Biochemist: The target is a polysaccharide pyruvyl transferase domain-containing protein.

Target sequence: MTKKHELGLIPHFVDKTSTYINNITNDDVLIIDIESGIENVIKQILSCNRIASSSLHGIIAADAYNIPSVWIKFSNKVIGEGFKFRDYFLSVTREDLVPLEIDANTTFEDIENKFKEYEIFIDLDKLLDVCPFI

Starting minibinder: MSELQKLMKKLLEKLEEARDLRDARSLQAFLAMMVALMREMNPDDEEDRKEMERFFSRGLEIIDENYGDF

Predicted structure:
């Protein structure tokens, strides 16, 4: 897939109207609507070098398609959201246990600086042996 | 059908049947396996890309139906 954007930003649907997005946006940033249909979301993710998402679906999609991603957070409005992210990260051995908190001063560079090389470690053979529903 | 494709199909069948995915351990296992299987595929290959989209779309659809606020 041809890369067209440095960063894909995926706000959770409750975050789509945040004015803080304006401070991050430039010509290299694609805003991805998580509600635009999974096929469109995947196509857009694949056009980005990196993904910053406050949607767990966005993080999972990026990992599944091997696109680097970081967890970002605009608000505390979604109860239990942090636990779902941390549970997922533990399941794939990611160390992203704390999100980048987005505020009025957060810039594109702040998000770019959050990216670190990480490895997703999933022992598929072991997981298939111990999975309760297989 | 390749061994990878057989595993993907079996996982989706178990997901369709599963009441087990209503607990956190089952959800975590499913998500990890879905990501692991997807990462064995090559998105630059057109056939693989179509299978990845089909698999991922259906898997997430089932999770959302069974867990709601995912």
């Amino acid at each position: 897939m041809t890369k067209k954007h440095e960063l894909g930003l995926i706000p959770h649907f409750v975050d789509k109207t945040s004015t803080y997005i304006n401070n991050i946006t430039n010509d290299d940033v694609l805003i991805i609507d998580i509600e635009s249909g999974i096929e469109n979301v995947i196509k857009q993710i694949l056009s980005c070098n990196r993904i910053a998402s406050s949607s767990l679906h966005g993080i999972i999609a990026a990992d599944a398609y091997n696109i680097p991603s970081v967890w970002i957070k605009f608000s505390n409005k979604v109860i239990g959201e942090g636990f779902k992210f941390r549970d997922y990260f533990l399941s794939v051995t990611r160390e992203d246990l704390v999100p980048l908190e987005i505020d009025a001063n957060t810039t594109f560079e702040d998000i770019e600086n959050k990216f670190k090389e990480y490895e997703i470690f999933i022992d598929l053979d072991k997981l298939l042996d111990v999975c309760p529903f297989i | 059908m390749s061994e990878l494709q057989k595993l993907m199909k079996k996982l989706l069948e178990k997901l369709e049947e599963a009441r087990d995915l209503r607990d956190a351990r089952s959800l975590q296992a499913f998500l990890a396996m879905m990501v692991a299987l997807m990462r064995e595929m090559n998105p630059d290959d057109e056939e693989d890309r179509k299978e990845m989209e089909r698999f991922f779309s259906r898997g997430l659809e089932i999770i959302d139906e069974n867990y709601g606020d995912f």

Structural biologist: Every structure and binding effect discussed here is computed rather than measured.

Biochemist: What happens with D20->G/L31->F/A32->I?

Structural biologist: On binder helix 2, L31 rests against target I60 and Y88, and A32 against target S91; loop residue D20 has no steady contact. The variant brings a large predicted loss and cannot be placed reliably on the target. The bulkier side chains may crowd the interface, but no single mutation can be blamed.

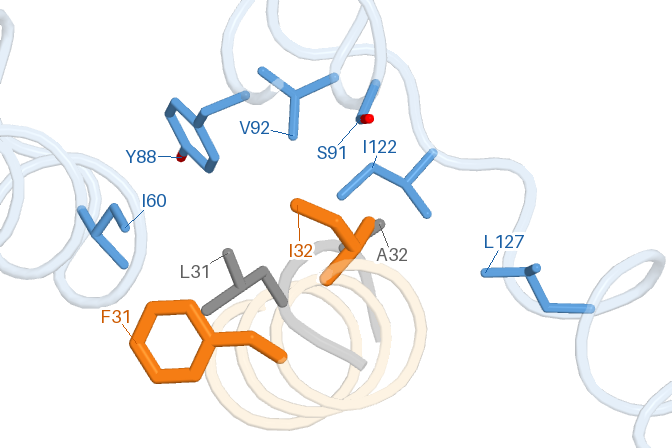
Binder L31->F/A32->I is shown near target I60, Y88 and S91, with old side chains gray, new ones orange and target residues blue. In every panel, a dashed line is a polar contact in that particular model; some don't hold up in repeat predictions, and the text doesn't count them.

Biochemist: And R39->K?

Structural biologist: R39, on helix 2, lies against target D63, A64 and N66, hydrogen bonding to N66 and the D63 backbone. Predicted affinity decreases sharply from the starting design. Lysine keeps both hydrogen bonds and reaches target I120, but loses the original packing. Arginine's broad, flat tip probably supplies a fit that charge alone cannot.

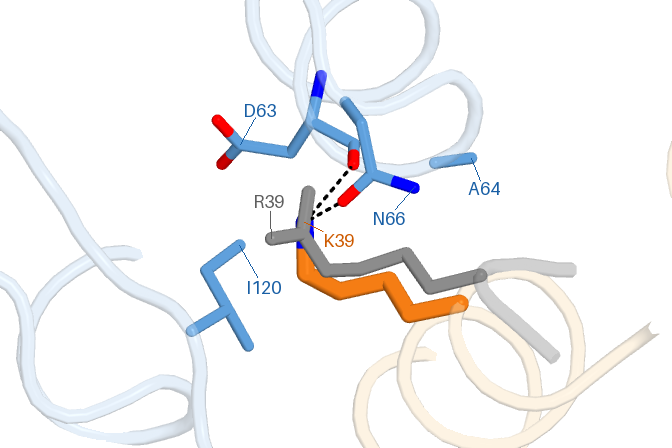
Binder R39->K is shown with target D63, A64, N66 and I120.

Biochemist: How does A24->L/M52->R/D69->Y fare?

Structural biologist: A24, on helix 2, has no steady contact; M52, on helix 3, meets target Y65; and the backbone of D69, in the binder's tail, hydrogen bonds to target K84. The combination is predicted to strengthen binding and becomes the running best. L24 makes no lasting contact, R52 still meets target Y65, and Y69 only grazes target K84. These contacts don't explain the gain, and all three mutations carry forward without individual credit.

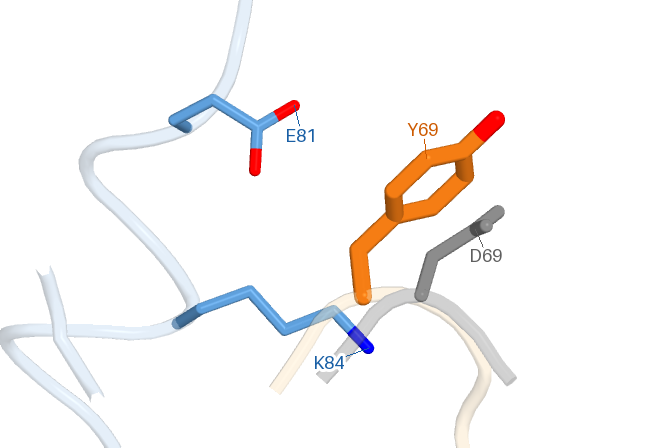
Binder D69->Y is shown near target E81 and K84.

Biochemist: What does adding S57->T do?

Structural biologist: S57, on helix 3, just brushes target I38. Predicted binding is improved, making this the running best. Threonine sits against I38, and binder F56 gains contact with target I42. The extra methyl group likely fits this hydrophobic patch more snugly.

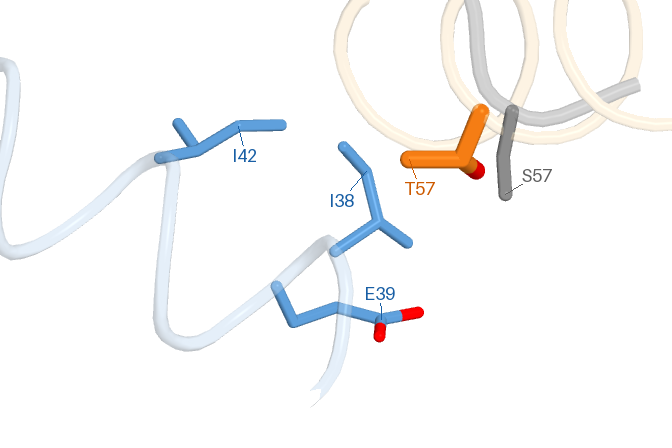
Binder S57->T is shown with target I38, E39 and I42.

Biochemist: What about L60->F?

Structural biologist: L60, further along helix 3, contacts target I38 and H57. The mutation is predicted to be very damaging, so leucine stays. Phenylalanine touches the same residues, which leaves the cause unclear; its rigid ring may suit the space less well.

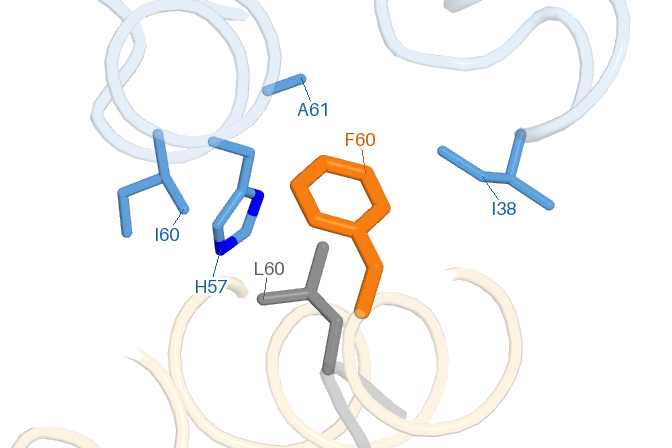
Binder L60->F is shown with target I38, H57, I60 and A61.

Biochemist: And R25->G?

Structural biologist: R25 sits on helix 2 without a steady target partner. Predicted binding is reduced relative to the running best. Glycine makes no contact either, so the effect may be indirect, perhaps through its tendency to loosen helices.

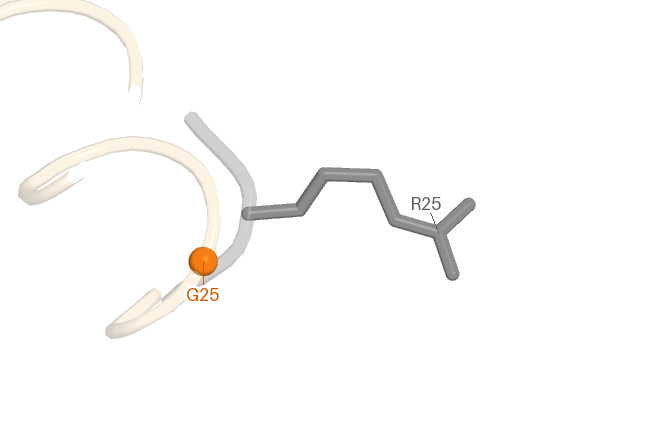
Binder R25->G is shown, with no target residue close enough to draw.

Biochemist: What comes of M8->G/Q28->S/L60->F?

Structural biologist: M8, on helix 1, has no persistent target contact. In the running best, Q28 on helix 2 leans on and hydrogen bonds to target D87, while L60 meets target I38 and H57. Predicted affinity decreases greatly. G8 stays off the target, S28 keeps both interactions, and F60 adds target I60, but binder R39 loses packing against target D63. Given its effect alone, L60->F could account for much of the loss.

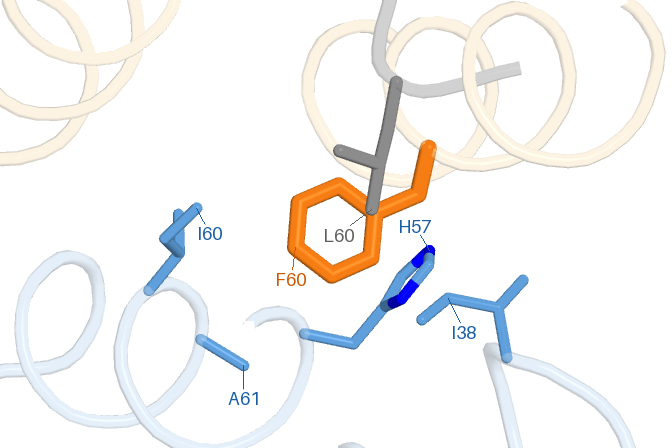
Binder L60->F is shown beside target I38, H57, I60 and A61.

Biochemist: How about R25->G/E46->P/Y69->D?

Structural biologist: Neither R25 nor E46, early in helix 3, holds the target, while Y69's backbone hydrogen bonds to target K84 in the running best. The result is a large predicted loss. None of the new residues makes a steady contact, and binder R39 loses packing against target D63 and A64. Glycine and proline may unsettle the helices, though their effects can't be separated from the tail mutation.

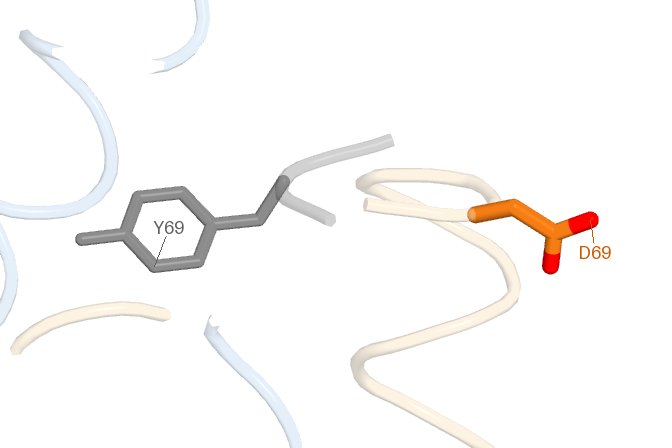
Binder Y69->D is shown with the old binder laid onto the new pose and no target residue near enough to draw.

Biochemist: And Q28->S/A36->S/R52->Q?

Structural biologist: Q28 engages target D87, A36 on helix 2 nestles against target I122 and L124, and R52 lies against target Y65. This variant is predicted to weaken binding substantially. S28 keeps only its hydrogen bond, S36 retains only I122, and Q52 lets go of Y65. Thinner packing across these sites is a plausible cause.

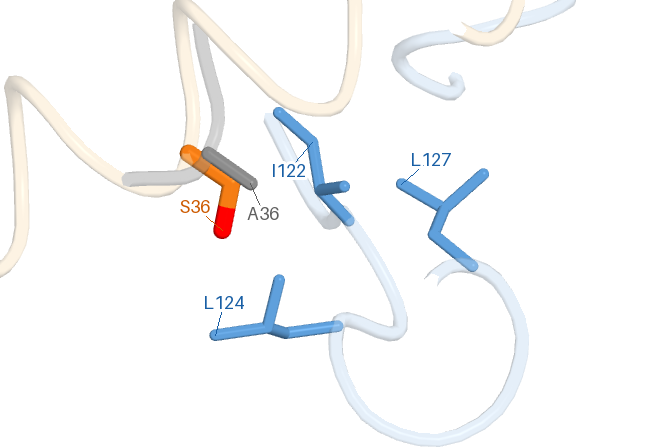
Binder A36->S is shown with target I122, L124 and L127.

Biochemist: What does A36->R/M38->V/Y69->N give?

Structural biologist: A36 touches target I122 and L124, M38 on the same helix covers target A64 and Y65, and Y69 bonds to target K84. Predicted binding is greatly reduced. R36 and V38 keep those partners, and R36 adds a hydrogen bond to target I122's backbone, but N69 only skims target F13, H57 and K84. The lost tail bond, a charge beside hydrophobic residues, or valine's poor helix propensity could each contribute.

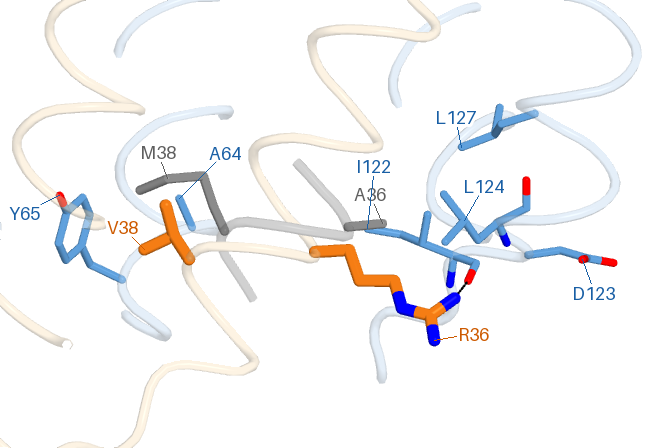
Binder A36->R/M38->V is shown with target A64, Y65, I122 and L124.

Biochemist: What about Q5->E/A36->S/Y69->D?

Structural biologist: Q5, on helix 1, has no regular partner; A36 meets target I122 and L124, and Y69 target K84. The predicted loss is large. S36 gives up L124, D69 shifts to target H12 and F13, and binder F30 leaves target F133. Some contacts appear elsewhere, so the binder may be settling into a less favorable arrangement.

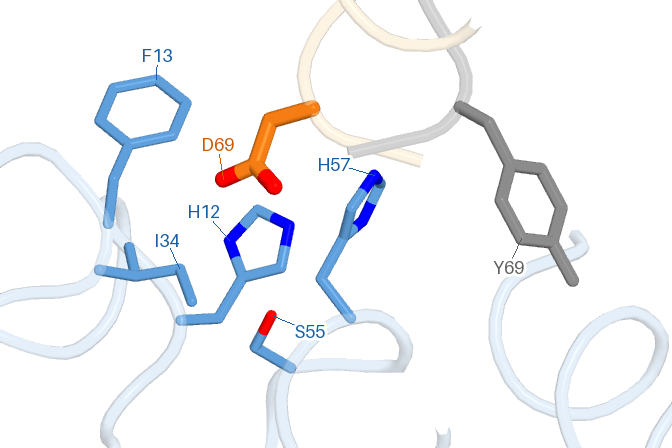
Binder Y69->D is shown near target H12, F13 and H57, with the old binder laid onto the new pose.

Biochemist: And A32->K/Y69->F/F70->Y?

Structural biologist: A32 contacts target S91, Y69 bonds to target K84, and the terminal F70 lies against target L56, H57 and I60. Together the mutations are predicted to be highly damaging. K32 adds target L127, F69 hardly reaches K84, and Y70 keeps L56 and bonds through its backbone to H57, but loses I60. Added polarity near hydrophobic surfaces may be costly, though no mutation is isolated.

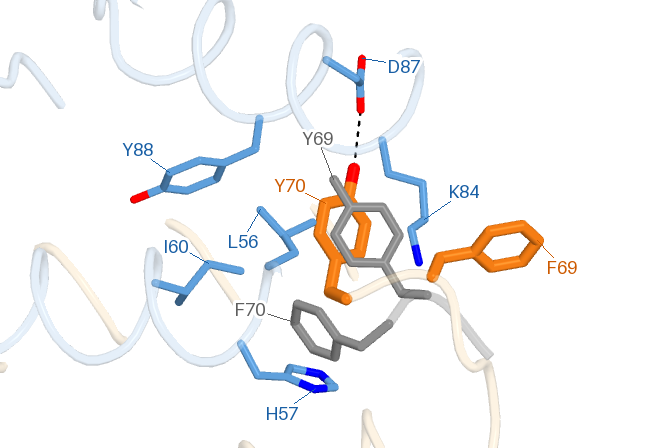
Binder Y69->F/F70->Y is shown near target L56, H57, I60 and K84, with the old binder laid onto the new pose.

Biochemist: How does M33->V/F56->W/F70->L do?

Structural biologist: M33, on helix 2, reaches target L127 and C131. F56, on helix 3, sits among target I42, I60, A61, A64 and Y65, and F70 covers target L56, H57 and I60. Predicted affinity decreases steeply, and no dependable binding pose emerges. Tryptophan might overfill its pocket while the two smaller residues leave gaps.

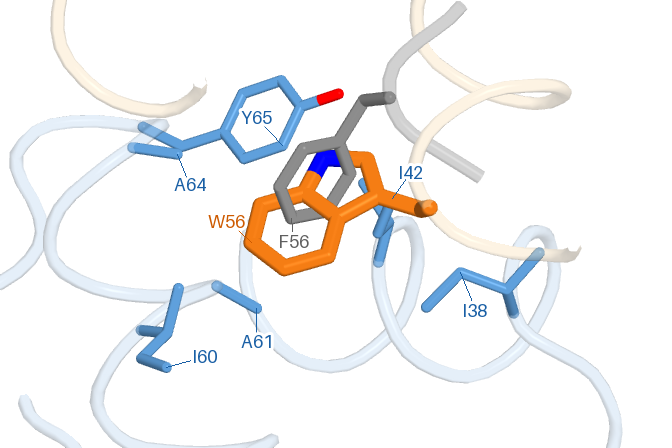
Binder F56->W is shown with target I38, I42, I60, A61, A64 and Y65.

Biochemist: What happens with V35->H?

Structural biologist: V35, on helix 2, is tucked against target D63 and I122. This mutation alone brings a large predicted loss, leaving the binder's placement uncertain. Histidine is probably too big or too polar for the space.

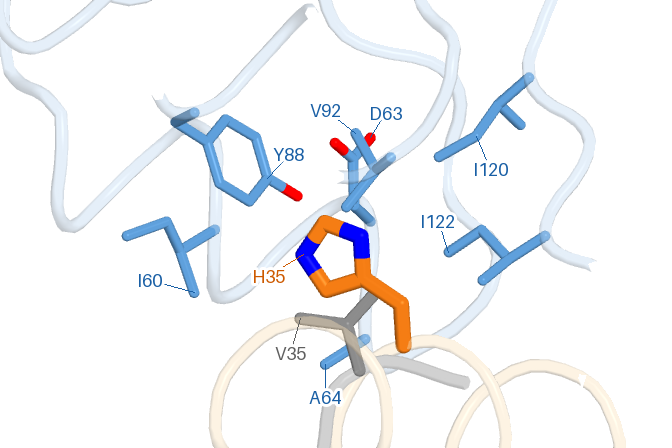
Binder V35->H is shown near target D63, A64 and I122, with the variant laid onto the earlier design's pose.

Biochemist: And Q28->S by itself?

Structural biologist: Q28 both touches and hydrogen bonds to target D87. Shortening it is predicted to weaken binding greatly. Serine keeps both interactions, so the local contacts don't explain the result. Elsewhere, binder R39 loses packing against target N66 and binder M33 gains target L124 and L128, suggesting that the helix shifts.

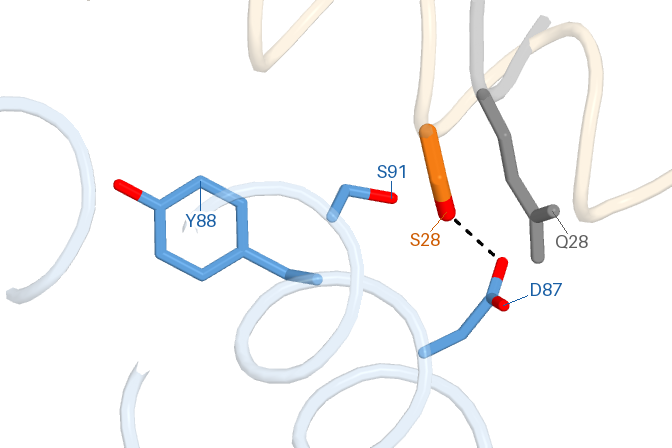
Binder Q28->S is shown with target D87, Y88 and S91.

Biochemist: What about M38->I?

Structural biologist: Binder M38 spans target A64 and Y65. Predicted binding is sharply reduced. Isoleucine keeps only A64, and binder R39 loses packing against target N66 and I120. Since valine keeps both partners yet also appears in a losing variant, branching near the backbone may matter as well as reach.

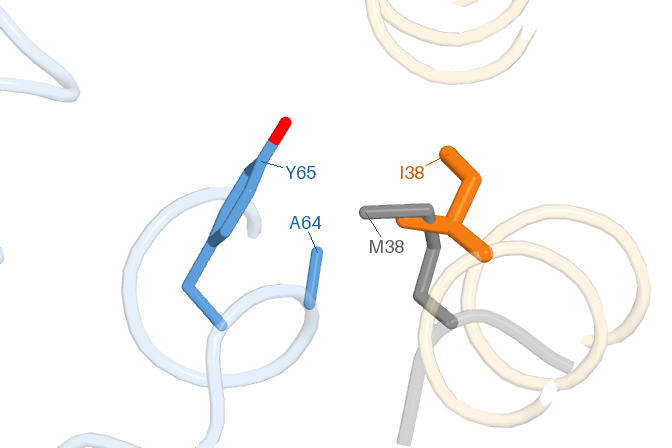
Binder M38->I is shown with target A64 and Y65.

Biochemist: Which design is best overall?

Structural biologist: The one carrying A24->L/M52->R/S57->T/D69->Y, with a confidently modelled interface and a large predicted gain over the start.

Its sequence: MSELQKLMKKLLEKLEEARDLRDLRSLQAFLAMMVALMREMNPDDEEDRKERERFFTRGLEIIDENYGYF

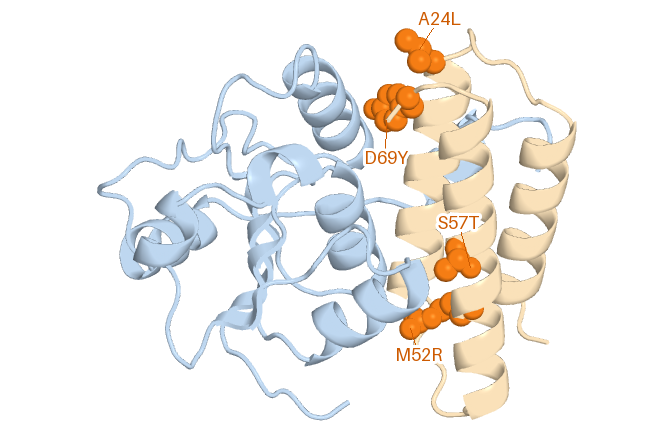
The whole final complex is shown with the target pale blue, the binder pale orange and side chains that differ from the start as orange spheres.

Biochemist: So what does this target want from a binder?

Structural biologist: The predictions favor a closely fitted, largely hydrophobic face on helices 2 and 3. Single mutations support compact V35 against target D63 and I122, flexible M38 across target A64 and Y65, T57 against target I38, and L60 against target I38 and H57. They also favor long polar side chains that both pack and hydrogen bond: Q28 at target D87, and R39 at target D63 and N66.

Binder L31, M33, F56 and F70 supply further hydrophobic contact, with small alanines at 32 and 36, R52 on target Y65 and Y69 by target K84, although these positions change only in combinations. The predictions argue against rings at binder positions 35 and 60, early branching at 38, shorter side chains at 28 and 39, and glycine in the helices, even away from the target. Keeping the same contact partners is not enough to preserve predicted affinity; side-chain shape appears to matter too.